# Fitting a nanobody to a DUF4288 protein

The target is a bacterial DUF4288 domain-containing protein.

Target sequence: MTRYRLSRLLKTSASEVYLIWEGERRIGQVDIHYADSIIHAHMLLEVDLSDEEIMSLCAQIDEDIVTSYLPCFEREEFVITIFRGEEMDSFTYPPPQEDAEEE

Starting nanobody, numbered sequentially along the chain: QVQLVESGGGSVQAGGSLRLSCAASGYILILVRAGWFRQAPGKEREGVAALSGVNGRTYYADSVKGRFTVSLDNAKNTVYLQMNSLKPEDTALYYCAARFIPPLREGVYKIASYWGQGTQVTVSA

Folding the sequences together gives this model.
């Protein structure tokens, strides 16, 4: 049983984005890029996690998302750069129609 | 600085059993995946069994399914391969392999794969 739930927000031919949940709380996201010689990810944590918790989450991302099938141990290098922060705002273009605006 | 050391190889007659061990040493390890591979003379290296340290799932090659069992002792950082009902065609040099996560360094997390040097298993008719 894994501690964190990972839900895919989007997938392209060379990238994926997942939201990270602990129970019903969103705790971050991870953006994964599959390059020729490296798999590189940026993880944004919206909560404080200990080093042990971060390492565990990274291992789960590895096994659940990026690890190829056994017997593949000859995968590209996987690197995650970890950031702490939160979403401040968002922008949509073209703007949504007024029927959703609140006053 | 992570080292994998296999042990438990040797000679046995067909129908016998052996238990291979793969002990990991090094500073702070999180096991992501471990596996056993083998190579007989003149043949390509093949995967035998594997185990995920994250979800506990196990995987086996068809040729060993039902005869071999892979397991993990987290407290000892040791992966085992129990080999029963051994056949002469199981004769090979057996390697363990693992992915471990080193301690975080400056907010960067980097996964690497490691291989042992191998232990010989010989099964006589």
């Amino acid at each position: 049983m894994t501690r964190y739930r990972l839900s895919r927000l989007l997938k392209t031919s060379a990238s994926e984005v997942y939201l990270i949940w602990e129970g019903e709380r969103r705790i971050g996201q991870v953006d994964i890029h599959y390059a020729d010689s490296i798999i590189h990810a940026h993880m944004l944590l919206e909560v404080d996690l200990s080093d042990e918790e971060i390492m565990s989450l990274c291992a789960q991302i590895d096994e659940d998302i990026v690890t190829s099938y056994l017997p593949c141990f000859e995968r590209e290098e996987f690197v995650i750069t970890i950031f702490r922060g939160e979403e401040m705002d968002s922008f949509t273009y073209p703007p949504p129609q007024e029927d959703a605006e609140e006053e | 600085q992570v080292q994998l050391v296999e042990s438990g190889g040797g000679s046995v007659q067909a129908g016998g059993s052996l238990r291979l061990s793969c002990a990991a040493s090094g500073y702070i390890l999180i096991l992501v995946r471990a596996g056993w591979f083998r190579q007989a003379p003149g043949k390509e290296r093949e995967g035998v069994a594997a185990l995920s340290g994250v979800n506990g799932r196990t995987y086996y090659a068809d040729s060993v399914k039902g005869r071999f069992t892979v397991s993990l002792d987290n407290a000892k950082n040791t992966v085992y391969l129990q080999m029963n009902s051994l056949k002469p065609e199981d004769t090979a040099l057996y390697y363990c392999a693992a992915r471990f996560i080193p301690p975080l360094r400056e907010g960067v997390y980097k996964i690497a794969s490691y291989w042992g040097q191998g232990t010989q298993v010989t099964v006589s008719a």

All structures and binding effects described here are computed predictions, and none has been measured.

## The CDRs and the target's helix, loop and strand

Problem: Would changing binder arginine 33 to lysine, in CDR1, disrupt binding?

Solution: No, predicted binding looks undisturbed. Lysine keeps the salt bridge to target Glu63 and the packing against target Phe73, while losing contact with target Thr67. Either long, positive side chain appears to serve. The starting design remains the current lead.

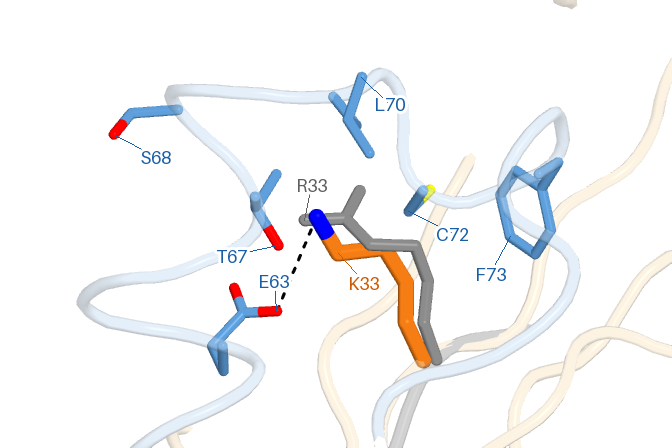
Arginine 33 to lysine near target Glu63, Thr67 and Phe73, with the old side chain gray, the new one orange and target residues blue. Throughout, dashed lines are the polar contacts of just the one model drawn; a bond that most other predictions lack is treated as absent in the text.

Problem: Determine whether a candidate changing CDR3 valine 108 to isoleucine retains, exceeds or falls short of the current lead's binding.

Solution: It is predicted to retain it. Valine only grazes the target strand at Val79, Ile80 and Thr81, and the longer isoleucine adds merely a brush with Ile82. Valine stays.

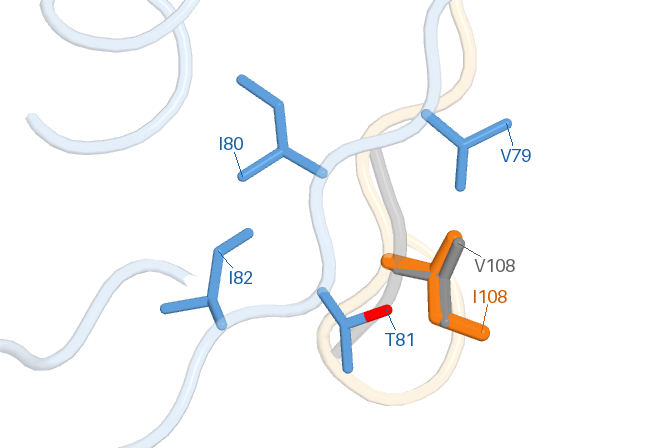
Valine 108 to isoleucine beside target Val79, Ile80, Thr81 and Ile82.

Problem: Does changing CDR2 arginine 57 to aspartate, along with CDR3 glutamate 106 to proline, tend to improve or spoil binding?

Solution: It tends to improve predicted binding, and this candidate becomes the current lead. Neither position holds a steady target contact, before or after. Elsewhere, binder Ile101, Val108 and Ile111 gain packing on target Cys58, Val79 and Ile80, respectively, while binder Gly107 loses its backbone hydrogen bond to target Ile82. Proline may stiffen CDR3 helpfully, but neither substitution is tested alone.

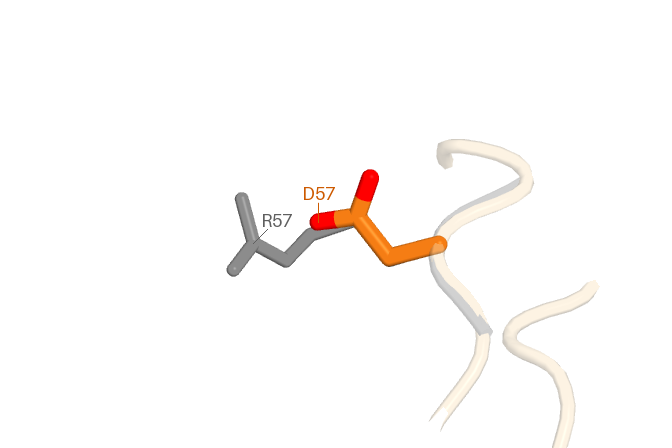
Arginine 57 to aspartate, with no target residue close enough to draw.

Problem: Suppose CDR1 alanine 34 is changed to asparagine. What happens to binding?

Solution: Predicted binding stays put. Both residues barely reach target Phe73, and the amide finds no target partner. New packing of binder Ala50 on target Leu70 and binder Ile111 on target Asp62 brings no clear benefit, so alanine stays.

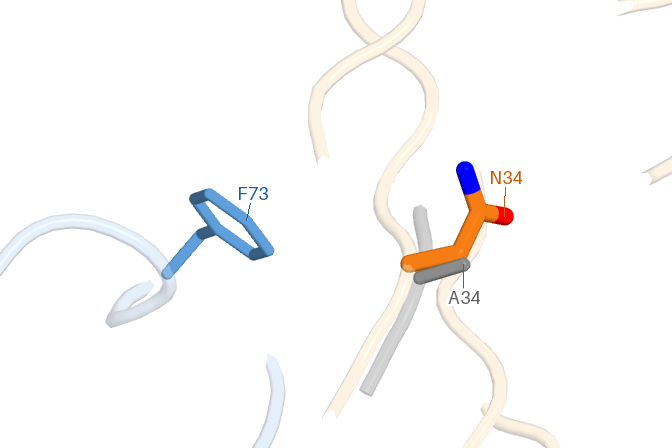
Alanine 34 to asparagine near target Phe73.

Problem: Should CDR1 arginine 33 to threonine and CDR3 alanine 98 to tryptophan go into affinity maturation together?

Solution: No; they seem to undermine predicted binding severely. The complex cannot be modelled reliably, so new contacts are unknown. Threonine lacks the charge and reach that pair Arg33 with target Glu63, and tryptophan may be too bulky where alanine just skims target Phe73. Either could be responsible.

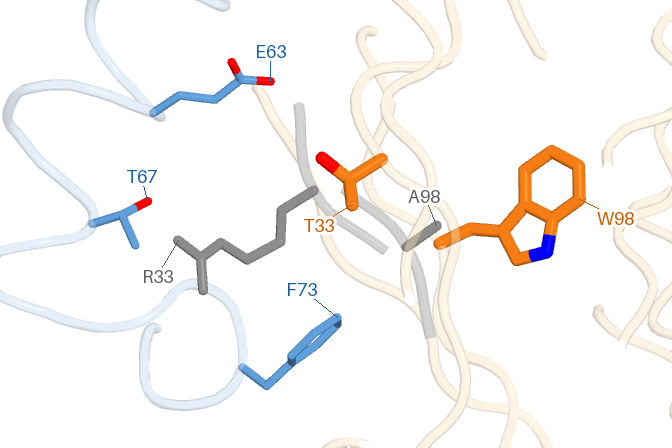
Arginine 33 to threonine and alanine 98 to tryptophan, with target Glu63, Thr67 and Phe73.

## CDR3 and its neighbours

Problem: Would changing CDR3 arginine 99 to lysine, leucine 104 to valine and tyrosine 109 to arginine disrupt binding?

Solution: Yes, predicted binding weakens, and the candidate is set aside. Binder Lys99 gains a salt bridge to target Asp62, and binder Arg109 gains one to target Asp51. However, the shorter Val104 loses leucine's packing on target Asp51, Ile54 and Met55. Lost nonpolar contact may outweigh the new charge pairs, though the substitutions cannot be separated.

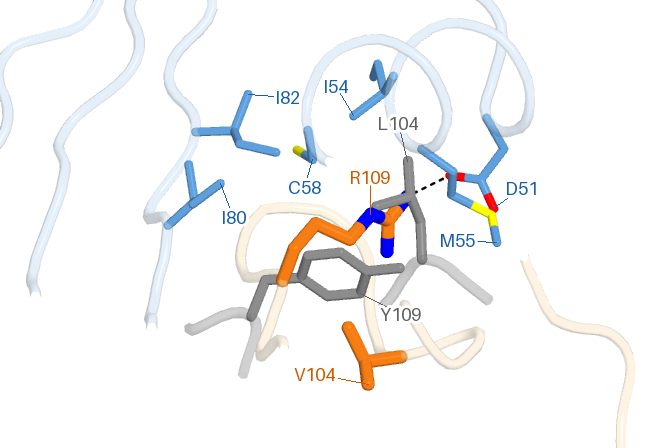
Tyrosine 109 to arginine and leucine 104 to valine, with target Asp51, Ile54, Met55, Cys58, Ile80 and Ile82.

Problem: Determine whether changing CDR3 serine 113 to aspartate retains, exceeds or falls short of the current lead's binding.

Solution: It exceeds it in the prediction and becomes the current lead. Serine's hydrogen bond to the backbone of target Phe73 gives way to packing against that residue, and binder Leu29 gains contact with target Met55. The negative charge may suit nearby target Arg75, although no salt bridge appears.

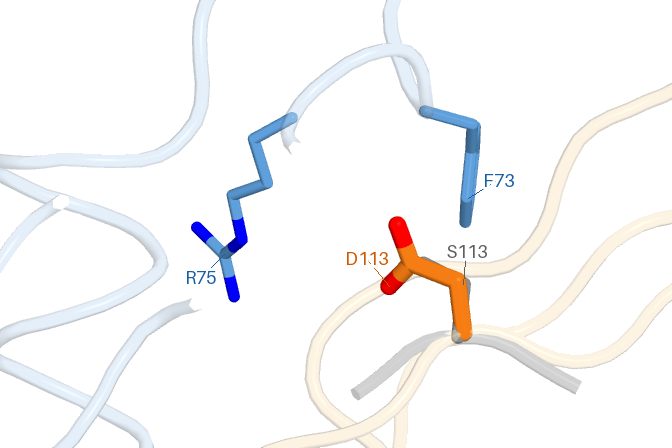
Serine 113 to aspartate near target Phe73 and Arg75.

Problem: Does CDR3 isoleucine 111 to tryptophan tend to improve or spoil binding?

Solution: It tends to spoil predicted binding badly, leaving no trustworthy model of the complex. Isoleucine packs against target Phe78 and Ile80 while its backbone hydrogen-bonds to Phe78. The large indole probably cannot fit this spot, and isoleucine stays.

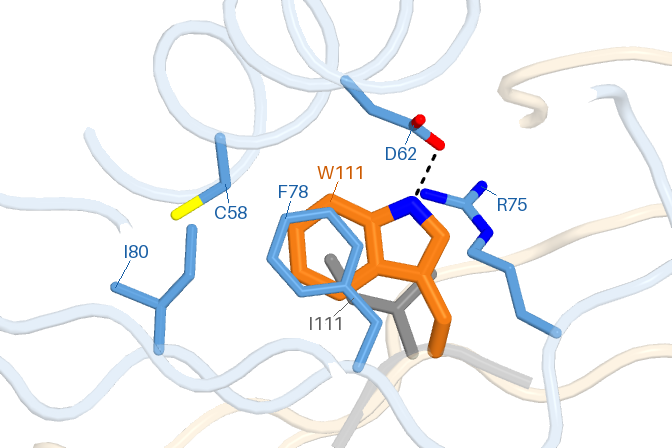
Isoleucine 111 to tryptophan, with target Cys58, Asp62, Arg75, Phe78 and Ile80.

Problem: A candidate changes alanine 34 to valine and glycine 35 to alanine in CDR1, and glycine 107 to aspartate in CDR3. What happens to binding?

Solution: Predicted binding decreases, so none is kept. Binder Val34 still only grazes target Phe73, Ala35 now packs against it, and Asp107 gains a backbone hydrogen bond to target Ile82. Binder Ile30 loses touch with target Ser56. These contacts hardly explain the decline; replacing flexible glycines might strain the binder.

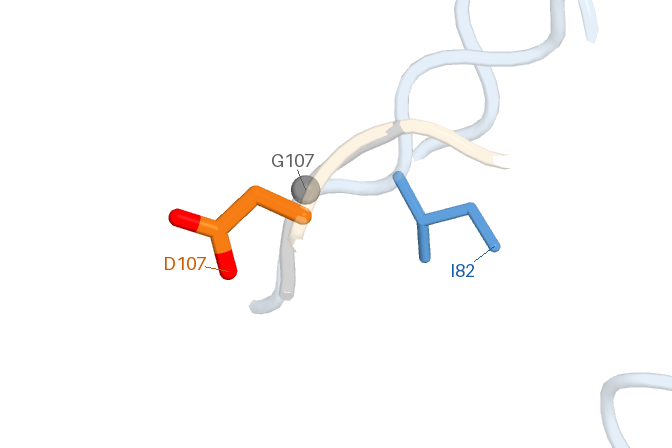
Glycine 107 to aspartate beside target Ile82.

Problem: Should CDR3 arginine 99 to tyrosine go into affinity maturation?

Solution: No; predicted binding falls sharply, and the binder finds no dependable placement. Arginine hydrogen-bonds to target Thr67 and packs on target Phe73 and Arg75. Tyrosine removes the like charge near Arg75, but its rigid ring may fit poorly in a space that suits a long, flexible chain.

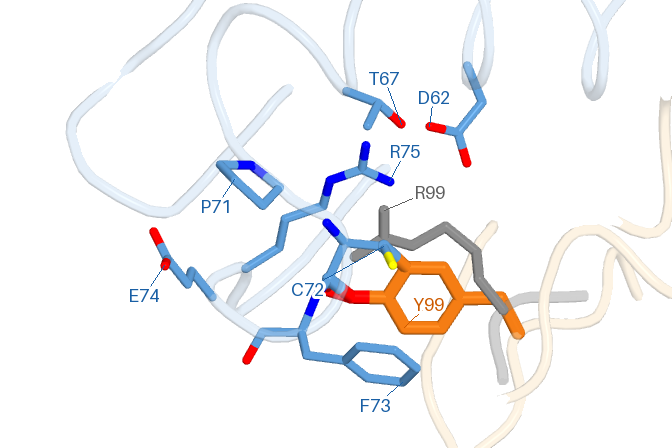
Arginine 99 to tyrosine, with target Asp62, Thr67, Pro71, Cys72, Phe73, Glu74 and Arg75.

Problem: Would CDR3 proline 102 to glutamine disrupt binding?

Solution: No, it enhances predicted binding and is carried forward. Proline barely meets target Met55, and glutamine has no lasting contact. Removing the ring may let CDR3 resettle: binder Val108, Tyr109 and Ile111 gain packing on target Thr81, Met55 and Asp62, respectively, while binder Leu104 leaves target Asp51 and Met55.

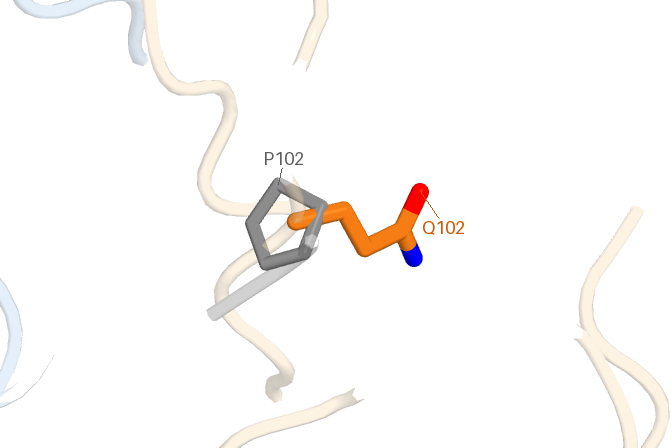
Proline 102 to glutamine, with no target residue near enough to show.

## CDR1 and CDR2 at the target helix

Problem: Determine whether CDR1 valine 32 to histidine retains, exceeds or falls short of the current lead's binding.

Solution: It is predicted to exceed it, giving a new current lead. Histidine keeps valine's packing on target Ala59 and Glu63 and adds a hydrogen bond to target Asp62. A polar ring plausibly suits this acidic helix face. Binder Arg33 also gains contact with the target loop, at Leu70 and the Tyr69 backbone.

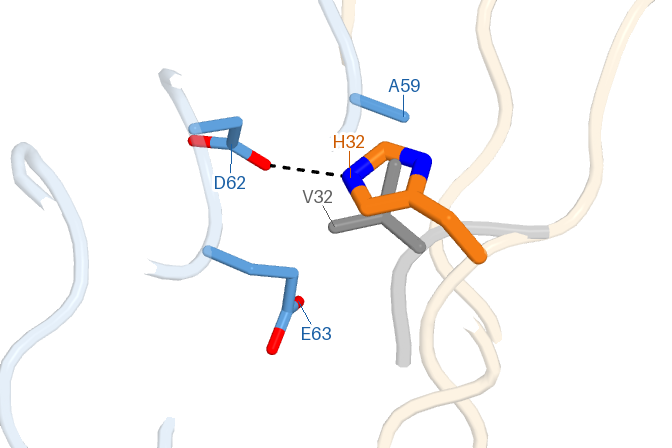
Valine 32 to histidine against target Ala59, Asp62 and Glu63.

Problem: Does changing CDR1 histidine 32 to valine, with CDR2 serine 52 to asparagine and threonine 58 to isoleucine, tend to improve or spoil binding?

Solution: It tends to spoil predicted binding, and the current lead stands. Binder position 32 loses its hydrogen bond to target Asp62, position 52 loses its bond to target Glu63, and position 58 loses a faint contact with target Leu70. The reversion to valine probably contributes, since histidine helps on its own.

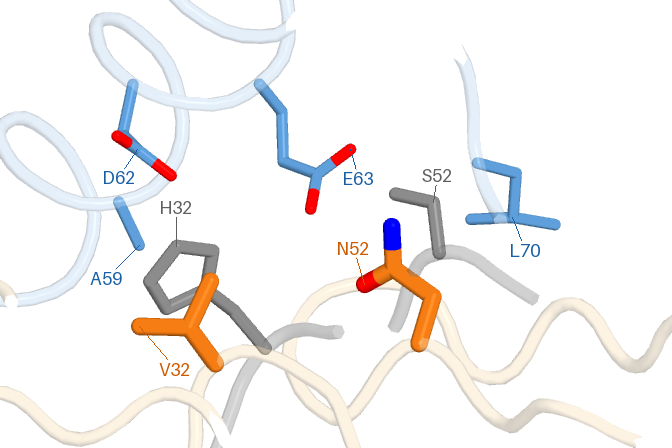
Histidine 32 to valine and serine 52 to asparagine, with target Ala59, Asp62, Glu63 and Leu70.

## Across the target's strand, loop and helix

Problem: Suppose CDR3 isoleucine 111 is changed to phenylalanine. What happens to binding?

Solution: Predicted binding decreases steeply, and isoleucine stays. The ring preserves contact with target Asp62 and Phe78 and also reaches Cys58, Ala59 and Ile80. Yet binder Arg33 loses its packing on target Glu63 and Leu70 and its bond to the Tyr69 backbone. The extra bulk may shift the binder, so more local contact need not mean a better fit.

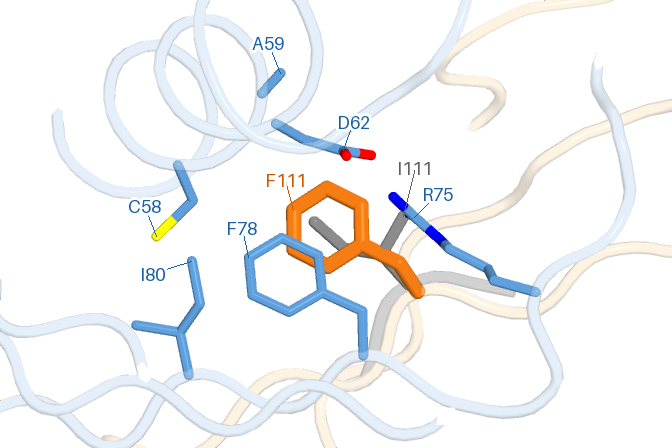
Isoleucine 111 to phenylalanine, with target Cys58, Ala59, Asp62, Arg75, Phe78 and Ile80.

Problem: Should CDR2 tyrosine 59 to leucine go into affinity maturation?

Solution: No; it seems to undermine predicted binding greatly. Tyrosine lies against target Leu70 and Pro71, whereas leucine makes no steady contact, and binder Arg33 also loses its hold on target Tyr69 and Leu70. Aromatic rings pack well against proline, and leucine probably lacks the necessary reach and flat face.

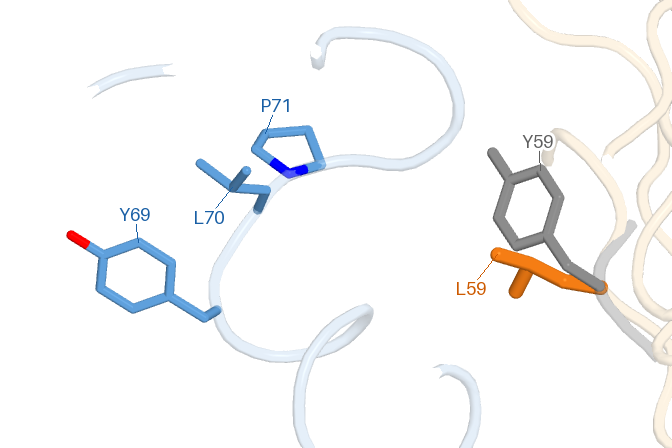
Tyrosine 59 to leucine near target Tyr69, Leu70 and Pro71.

Problem: Would CDR3 isoleucine 111 to glutamine disrupt binding?

Solution: Yes, predicted binding is heavily disrupted, and the candidate is dropped. Glutamine adds hydrogen bonds to target Arg75 and the Phe78 backbone but loses packing on target Asp62, while binder Tyr59 slips off target Pro71. Together with the aromatic substitutions, this suggests that the site needs both modest size and nonpolar character.

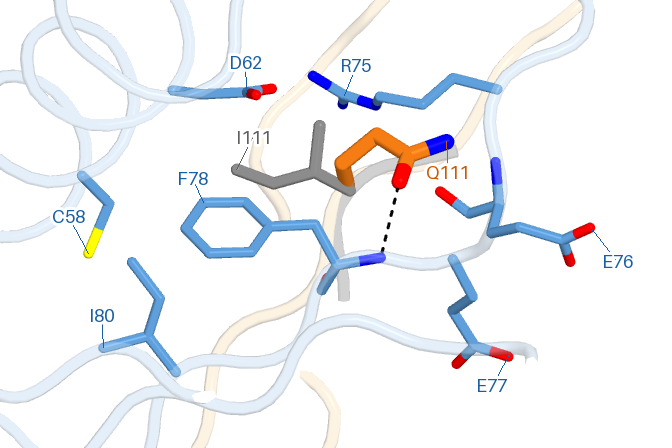
Isoleucine 111 to glutamine, with target Cys58, Asp62, Arg75, Phe78 and Ile80.

Problem: Determine whether CDR3 alanine 98 to leucine retains, exceeds or falls short of the current lead's binding.

Solution: It falls far short in the prediction, so alanine stays. Leucine loses alanine's light touch on target Phe73, and binder His32, Arg33 and Ala50 lose packing on target Glu63, Leu70 and Pro71, respectively. A larger residue may distort the base of CDR3, which would also fit the earlier candidate carrying Trp98.

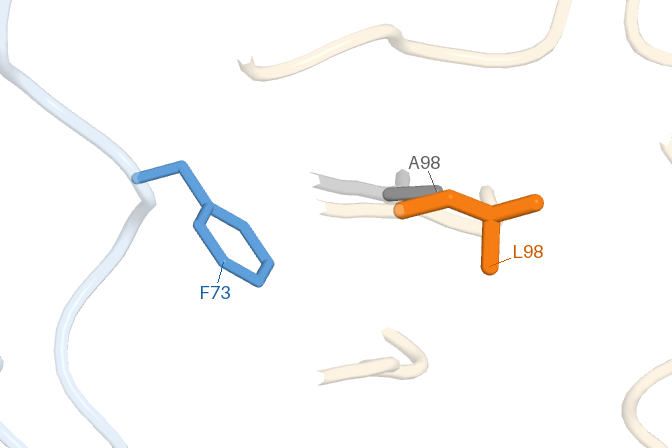
Alanine 98 to leucine near target Phe73.

Problem: Does changing isoleucine 30 to arginine and alanine 34 to glycine in CDR1, with serine 52 to asparagine in CDR2, tend to improve or spoil binding?

Solution: It tends to improve predicted binding, and all three are kept. Binder Arg30 maintains packing on target Met55, reaches Ser56 and forms a salt bridge with Glu52. Binder Gly34 still barely meets target Phe73. Binder Asn52 here keeps the hydrogen bond to target Glu63, unlike in its earlier setting, and adds packing. The new charge pair is a plausible contributor, but no substitution is isolated.

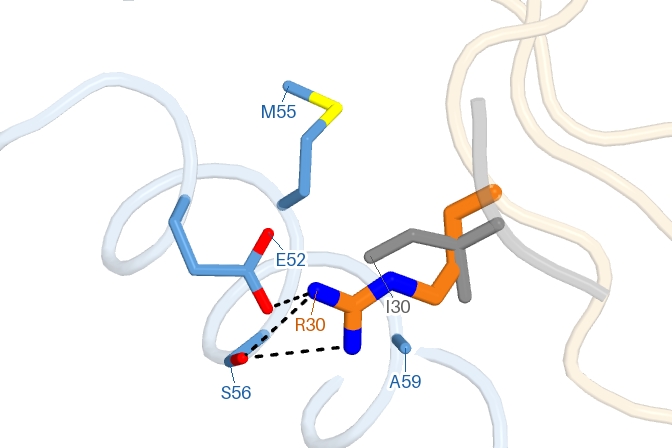
Isoleucine 30 to arginine, with target Glu52, Met55, Ser56 and Ala59.

## What the target wants from a binder

That last candidate is the best overall, with a confidently modelled interface and far better predicted binding than the start. It carries Arg30, His32, Gly34, Asn52, Asp57, Gln102, Pro106 and Asp113.

Its sequence: QVQLVESGGGSVQAGGSLRLSCAASGYILRLHRGGWFRQAPGKEREGVAALNGVNGDTYYADSVKGRFTVSLDNAKNTVYLQMNSLKPEDTALYYCAARFIQPLRPGVYKIADYWGQGTQVTVSA

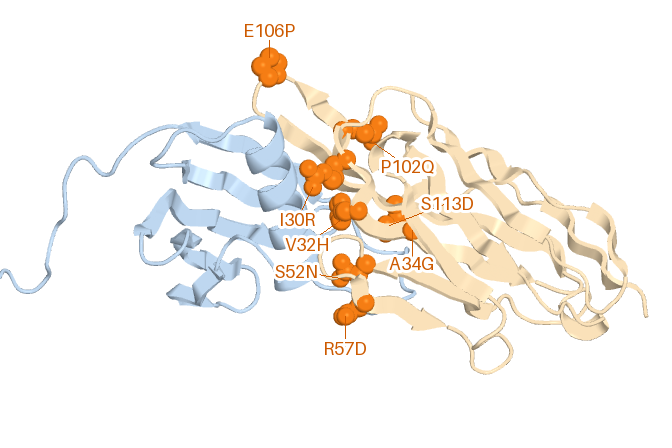
The whole final complex, with the target pale blue, the binder pale orange and side chains that differ from the start as orange spheres.

Along the target's acidic helix, the predictions favor positive or hydrogen-bonding partners: binder Arg30 for Glu52, His32 and Arg99 for Asp62, and Arg33 (or lysine) and Asn52 for Glu63. At the target loop, they favor binder Tyr59 against Leu70 and Pro71, and Asp113 beside Phe73 and Arg75, with framework Phe37 and Trp115 also covering Phe73.

At the target strand, the favored design pairs the backbones of binder Gly107, Tyr109 and Ile111 with Ile82, Ile80 and Phe78, and position 111 prefers the compact, nonpolar isoleucine. Binder Gln102, and Asp57 with Pro106, appear to help indirectly.

The predictions argue against aromatic or polar replacements at binder position 111, bulk at 98, tyrosine at 99 and loss of the ring at 59. They also caution against adding a local contact at the cost of the fit elsewhere.